# Mutating a nanobody against a Dickeya NIPSNAP family protein

The target is a NIPSNAP family protein from Dickeya. The binding site spans helices, strands and loops, mixing methionines and aromatic side chains with charged groups and exposed backbone.

Target sequence: MMSVFQLRTYTLKTAAAASQYAEIWYRHIESLKLFHIATHGVFRPQENDRQVVALVSYADGVDIQATTLAYMSSDAFHADMAGFEMAMIENVEETQLVALPASPLQ

Starting nanobody: QVQLQESGGGLVQAGGSLRLSCTTSGFTFPIYVDSWFRQAPGEEREFVGAIDNLNDSTDYADSVKGRFTISRDNAKNTFYLQMNSLKTEDTAVYYCARKYFPAFYRLSRVWGQGTQVTVSS

Predicted complex (target, then binder):
């Protein structure tokens, strides 16, 4: 059984929006657990102050789309996002990943 | 797939008002941003304004701020652009658009077909 990893890169319209969204991710770490989505790291790229990067994972065989829809419909997600303007998220890039053998994250 | 259809375009005199509607149908997702863009002949498509369905937060281009208002009626699956104090420079084809989150659905901004607004002096 292998987890599916997902690297998410969020590009915000402004550096201030990126800082605001990074703070929201402190709460996302906990709220994602309610949906069995593990967070392995949340990062700020040193060369781009408009971005937030997160590495998450789902159990093998999970319907990622259905799980994400359930999470984003939840009270926990909406509480995390209170006061945030979604139009500030300019772009989201996602890469699905499978861990190589011997990778520290499995 | 979501479908968007604009209506309400037409000819209006400078200083007048016009309200555009964008009716949405089909597949939906829990979080999205609804937007209006416009394009004059020979120009690139330009952002006009947006409203999200999370907090109803709005954002507007500087050129329309204070004159244009975006609103939404979820019961009718419709969002609007109220355009007041129209100027000849507002003449363009107006497009409604929707962007869904999360992006892993690979849903780029979905566009309507456009509606012509012509402001005469």
């Amino acid at each position: 059984m292998m987890s599916v990893f997902q690297l998410r890169t969020y590009t915000l319209k402004t550096a201030a929006a990126a800082s605001q969204y990074a703070e929201i991710w402190y709460r996302h770490i906990e709220s994602l657990k309610l949906f069995h989505i593990a967070t392995h790291g949340v990062f700020r790229p040193q060369e781009n102050d408009r971005q937030v990067v997160a590495l998450v994972s789902y159990a093998d065989g999970v319907d990622i789309q259905a799980t994400t829809l359930a999470y984003m419909s939840s009270d926990a997600f909406h509480a995390d996002m209170a006061g945030f303007e979604m139009a500030m998220i300019e772009n989201v890039e996602e890469t699905q990943l499978v861990a190589l053998p011997a990778s520290p994250l499995q | 797939q979501v479908q968007l259809q604009e209506s309400g375009g037409g000819l209006v005199q400078a200083g007048g008002s016009l309200r555009l509607s964008c009716t949405t149908s089909g597949f939906t997702f829990p979080i999205y941003v609804d937007s209006w863009f416009r394009q004059a002949p020979g120009e690139e498509r330009e952002f006009v304004g947006a409203i999200d369905n999370l907090n109803d937060s709005t954002d507007y281009a500087d050129s329309v701020k204070g004159r244009f208002t975006i609103s939404r009626d979820n019961a009718k699956n419709t969002f609007y652009l109220q355009m007041n104090s129209l100027k000849t420079e507002d003449t363009a084809v107006y497009y409604c658009a929707r962007k869904y989150f999360p992006a892993f659905y690979r849903l780029s901004r979905v566009w309507g077909q456009g509606t012509q607004v012509t402001v005469s002096s």

All structures and outcomes here are model predictions rather than experimental results. Each trial makes one mutation in the nanobody and is compared with the parent sequence, meaning the best design so far. A mutation is carried forward only if it ranks better.

## Trial 1: F104P

In CDR3, F104 lies against the target's helical residues I64 and T68. With proline, the design ranks about the same. P104 only grazes target E94, which suggests that the phenyl ring's contacts are dispensable here.

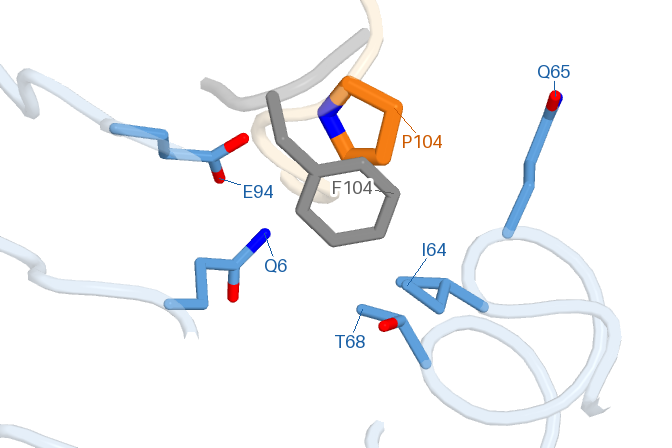
F104P, with the old side chain gray, the new one orange, and target residues including I64, T68 and E94 blue. These views use one predicted model apiece and draw its polar contacts as dashes; a bond that most other predictions lack is treated as absent in the text.

## Trial 2: Y105L

Y105, also in CDR3, rests on target Q65. Swapping it for leucine leaves the ranking essentially unchanged. L105 brushes target R8 and V92, so this parent sequence seems not to depend on the tyrosine's ring or hydroxyl.

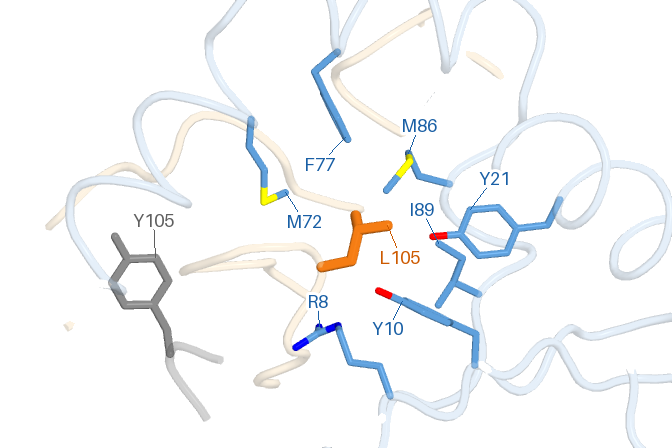
Y105L with target R8, Y10 and M72, the old binder overlaid on the new pose.

## Trial 3: P102Y

P102 in CDR3 has no consistent target contact. The tyrosine variant ranks about level with the parent sequence. Y102 finds no partner either, but its neighbours shift: binder F104 reaches target W25, while binder Y105 leaves Q65 to touch Y10 and hydrogen bond to Y21. These changes apparently bring no net benefit.

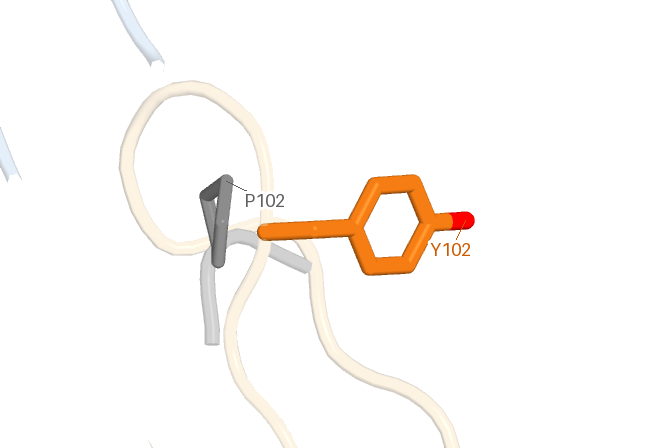
P102Y, the old binder overlaid on the new pose, with no target residue near enough to draw.

## Trial 4: D52M

D52 in CDR2 touches target M86 and hydrogen bonds to its backbone. Methionine ranks far worse, and the variant cannot be placed reliably on the target. The likely cause is that a longer, nonpolar side chain cannot reproduce the carboxylate's hydrogen bond.

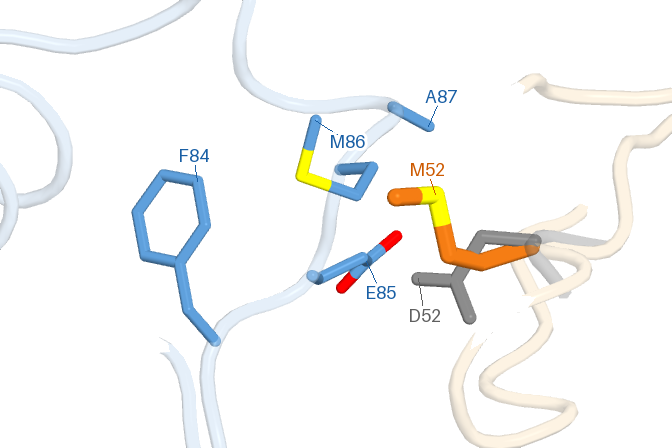
D52M with target F84, E85, M86 and A87, the variant overlaid on the earlier pose.

## Trial 5: D59F

CDR2's D59 forms a salt bridge with target K13, while sitting close to the negative charge of E85. The design ranks worse with phenylalanine, and its pose is uncertain. Losing the salt bridge probably costs more than relieving the repulsion saves.

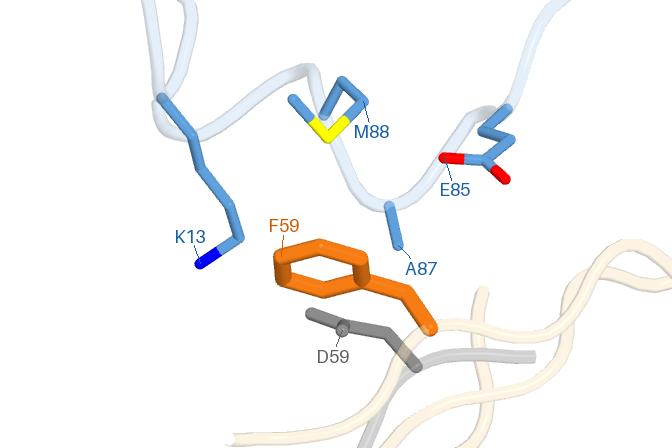
D59F with target K13, E85, A87 and M88.

## Trial 6: I31E

I31 in CDR1 nestles among target M72, F77 and M86. Glutamate here ranks far worse. No dependable pose emerges, plausibly because a carboxylate must shed water to enter this hydrophobic patch and gets nothing in return.

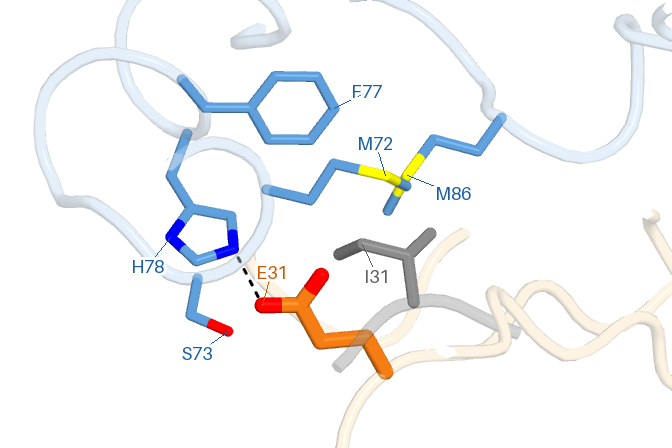
I31E with target M72, F77, H78 and M86.

## Trial 7: S57H

S57 in CDR2 contacts E85 on a target loop. Changing it to histidine makes the design rank worse. With the pose unresolved, contacts offer no explanation, though the broad, polar ring may fit poorly against the loop.

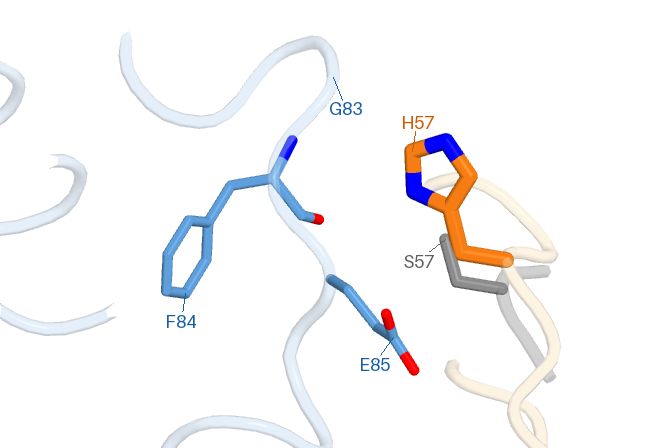
S57H with target G83, F84 and E85.

## Trial 8: A103S

A103 in CDR3 makes no lasting contact with the target. Serine ranks better, so A103S joins the parent sequence. S103 only skims target V92 and E94, which hardly explains the gain. Its hydroxyl may instead influence the shape or solvation of CDR3.

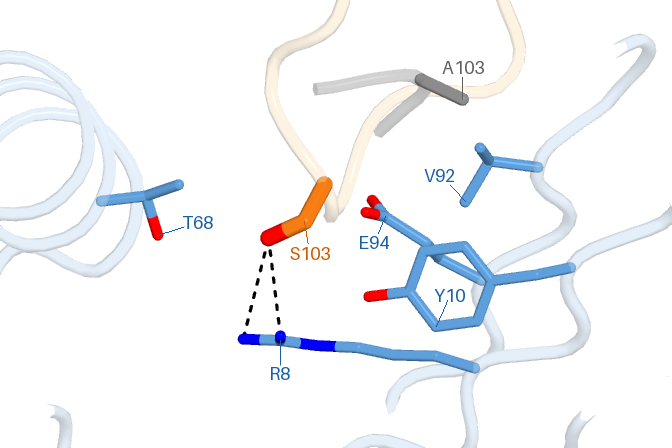
A103S with target T68, V92 and E94, the old binder overlaid on the new pose.

## Trial 9: N55Q

N55 in CDR2 hydrogen bonds to the backbone of target M81 and F84. Glutamine, one methylene longer, ranks worse. Q55 keeps the M81 bond, exchanges F84 for G83 and touches A82. Since the amide group is the same, asparagine's shorter reach probably matches this backbone better.

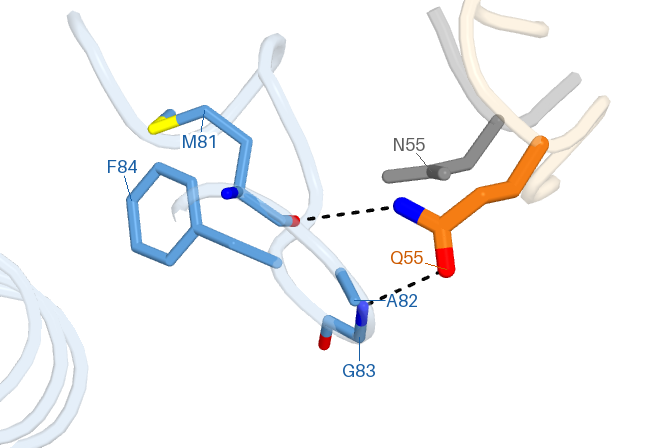
N55Q with target M81, A82, G83 and F84.

## Trial 10: F101N

F101 in CDR3 presses against target M86 and I89. The asparagine variant ranks far worse and has no trustworthy pose. A small polar amide presumably cannot cover these hydrophobic side chains as the ring does.

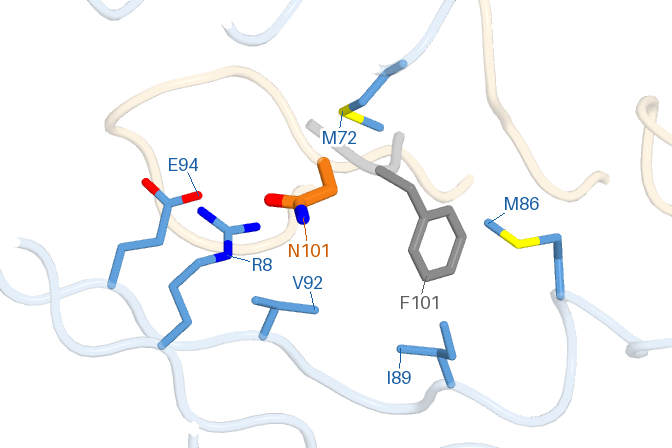
F101N with target M72, M86, I89 and V92.

## Trial 11: S103W

S103 has only glancing contact with target V92 and E94. Putting tryptophan there makes the design rank worse, even though W103 meets target R8, W25, L32, T68 and M72 and hydrogen bonds to Y58. Accommodating the indole may strain CDR3, so added contact need not mean a better design.

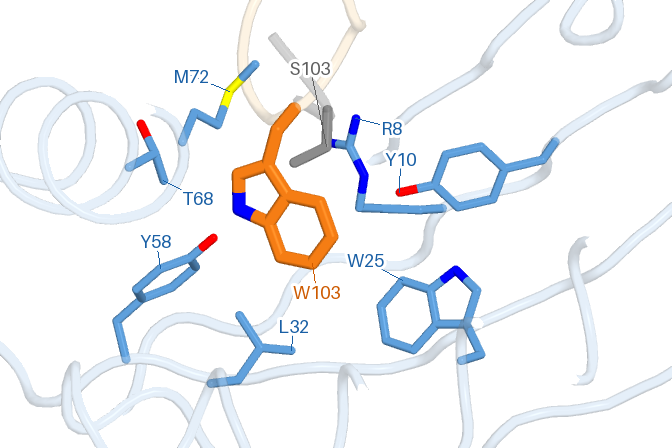
S103W with target R8, W25, L32, Y58, T68 and M72.

## Trial 12: P102N

In the current parent sequence, P102 lightly brushes target M72. Asparagine ranks worse and has no stable target contact. Binder F101 gains M72 and V92, and binder L107 also reaches V92, but binder K99 loses its hydrogen bond to the E90 backbone and binder F104 leaves Q65. Tyrosine is tolerated in trial 3, so this particular rearrangement may matter more than the loss of proline itself.

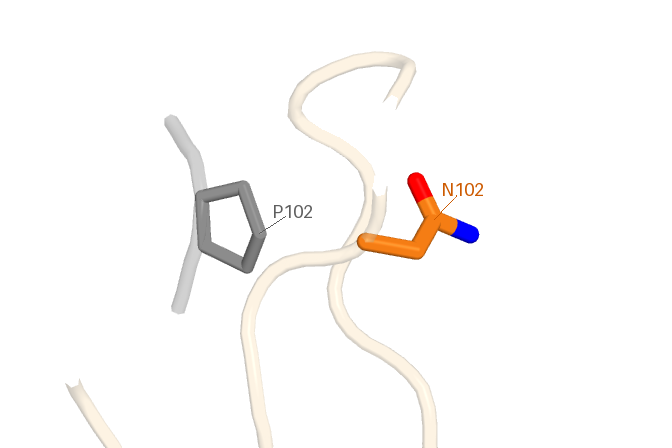
P102N, the old binder overlaid on the new pose, with no target residue in drawing range.

## Trial 13: F104P

With S103 beside it, F104 lies against target Q65 and T68. Proline now ranks far better, and F104P enters the parent sequence. P104 contacts target T68 and M72, and its backbone hydrogen bonds to Y10. Binder Y105 gains target Q6 and R8, while binder K99 trades a hydrogen bond to the E90 backbone for one to the A87 backbone.

Only A103S separates this variant from the neutral one in trial 1, so proline's benefit depends on its neighbour. Together they probably favor a loop shape that fits the site.

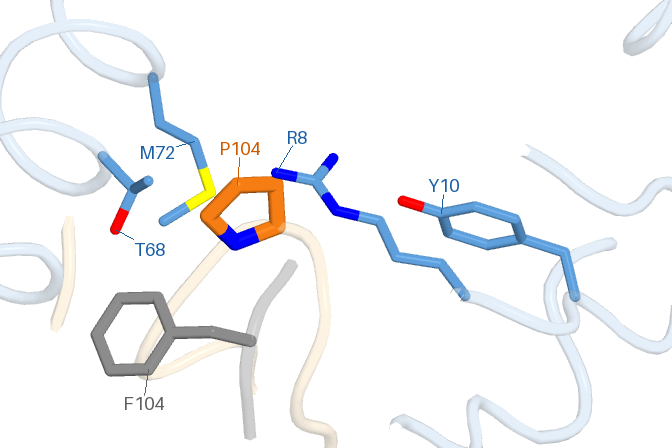
F104P with target R8, Y10, T68 and M72, the old binder overlaid on the new pose.

## Trial 14: P104W

P104 touches target T68 and M72 and bonds through its backbone to Y10. With tryptophan, the design ranks far worse. W104 moves to target Q65 and E94, its backbone bonding to E94. Binder K99 reverts from A87 to E90, and binder Y105 loses Q6 and R8. The large ring appears to undo the arrangement that proline supports.

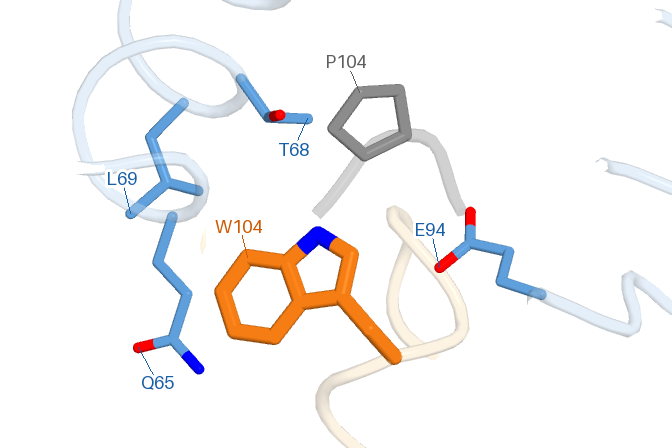
P104W with target Q65, T68, L69 and E94, the old binder overlaid on the new pose.

## Trial 15: S103G

S103 now sits at the edge of target T68 and M72. Glycine ranks worse. It keeps the same faint contacts, so these do not explain the drop, but its extra backbone freedom may loosen CDR3.

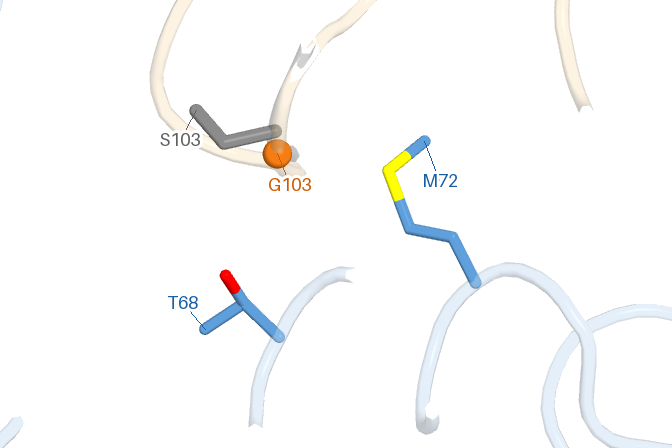
S103G with target T68 and M72.

## Trial 16: P104Y

Tyrosine replaces P104, which engages target Y10, T68 and M72. The result ranks far worse. Y104 retains only T68, binder K99 loses its bond to A87, and binder Y105 comes away from Q6 and R8. Again, an aromatic ring seems unable to replace proline's backbone constraint.

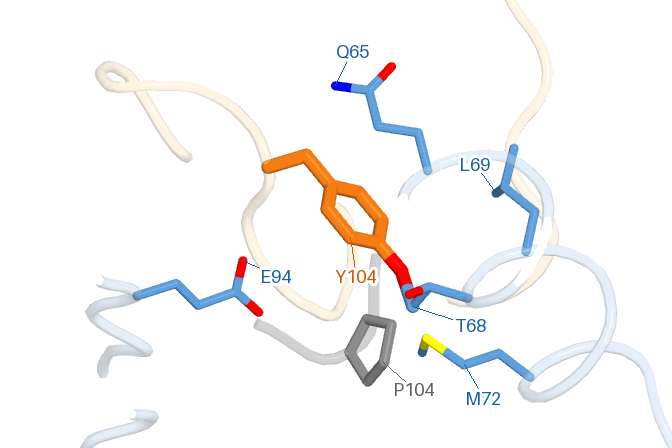
P104Y with target Q65, T68 and M72, the old binder overlaid on the new pose.

## Trial 17: S57I

Back in CDR2, S57 still contacts target E85. Isoleucine ranks better, and S57I is carried forward. I57 spreads across target G83, F84 and E85, while binder N55 picks up A82. Histidine ranks worse in trial 7, albeit in an earlier parent sequence, so a branched, nonpolar shape probably matters more than size alone.

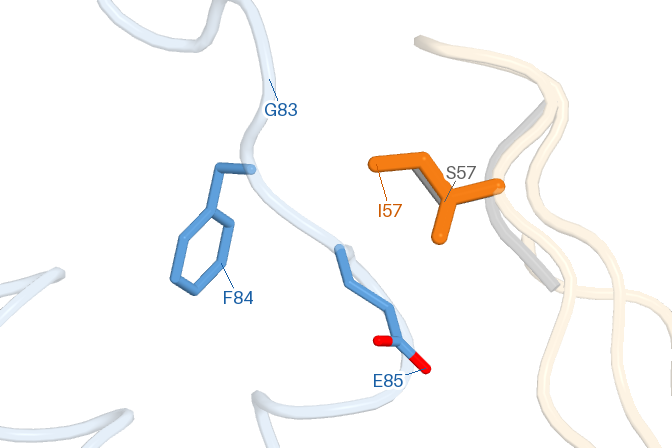
S57I with target G83, F84 and E85.

## Trial 18: R106H

R106 in CDR3 makes only marginal contact with target V92. The histidine variant ranks far worse. H106 has no regular target partner, and although binder P30 and P102 gain M72, binder K99 loses its bonds to A87 and I89 and binder P104 loses its bond to Y10. Arginine may support the loop shape that positions those hydrogen bonds.

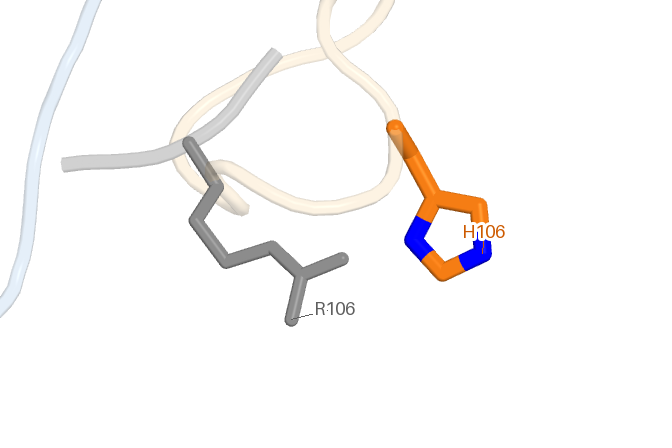
R106H, the old binder overlaid on the new pose, with no target residue close enough to show.

## Trial 19: P104H

P104 now rests against target R8, T68 and M72, with its backbone bonded to Y10. Histidine ranks far worse. H104 touches target I64 and T68, hydrogen bonds to T68, and bonds through its backbone to E94. Binder K99 exchanges A87 and I89 for E90, and binder Y105 loses Q6. The new bonds apparently cannot compensate for the rearranged loop.

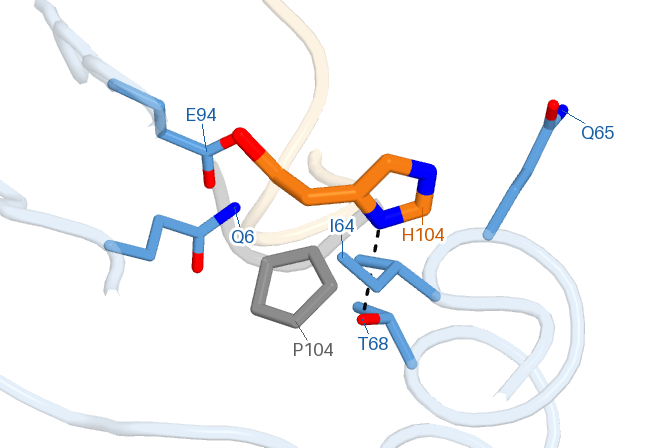
P104H with target Q6, I64, T68 and E94, the old binder overlaid on the new pose.

## What the predictions favor

The best design overall comes from trial 17 and carries S57I, A103S and F104P. It ranks far better than the start, and its interface is predicted with confidence.

Final nanobody: QVQLQESGGGLVQAGGSLRLSCTTSGFTFPIYVDSWFRQAPGEEREFVGAIDNLNDITDYADSVKGRFTISRDNAKNTFYLQMNSLKTEDTAVYYCARKYFPSPYRLSRVWGQGTQVTVSS

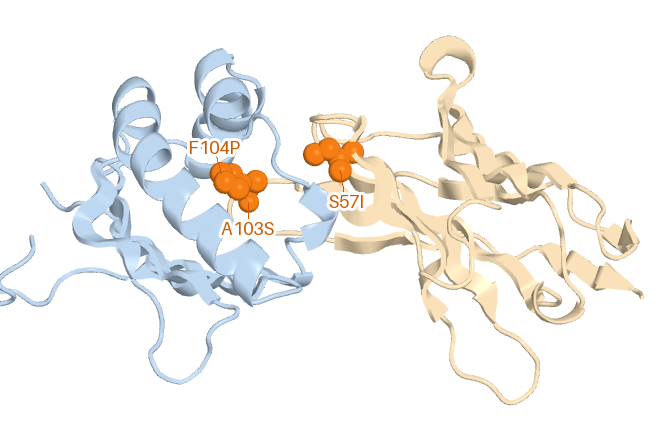
The whole final complex, with the target pale blue, the binder pale orange, and the side chains from S57I, A103S and F104P as orange spheres.

The predictions favor hydrophobic cover for target M72, F77, M86 and I89. Binder I31 and F101 supply it, with V33 and L54, both untested, also touching M86.

Around that patch, they favor short polar side chains in CDR2: D52 and N55 for hydrogen bonds to the target backbone, and D59 for the salt bridge with target K13. Binder position 57 does best with a branched, nonpolar residue against target G83 to E85.

In CDR3, shape appears to count for more than bulk. The preferred combination is S103 with P104, keeping R106 even though it makes little direct contact. In that arrangement, the P104 backbone bonds to target Y10, binder K99 to the backbone of A87 and I89, and binder Y105 reaches Q6 and R8.

The changes to avoid in the binder are charged or polar residues at 31 and 101, nonpolar replacements for D52 and D59, a longer amide at 55, histidine at 57 or 106, asparagine at 102, glycine or tryptophan at 103, and aromatic rings at 104 once S103 is in place.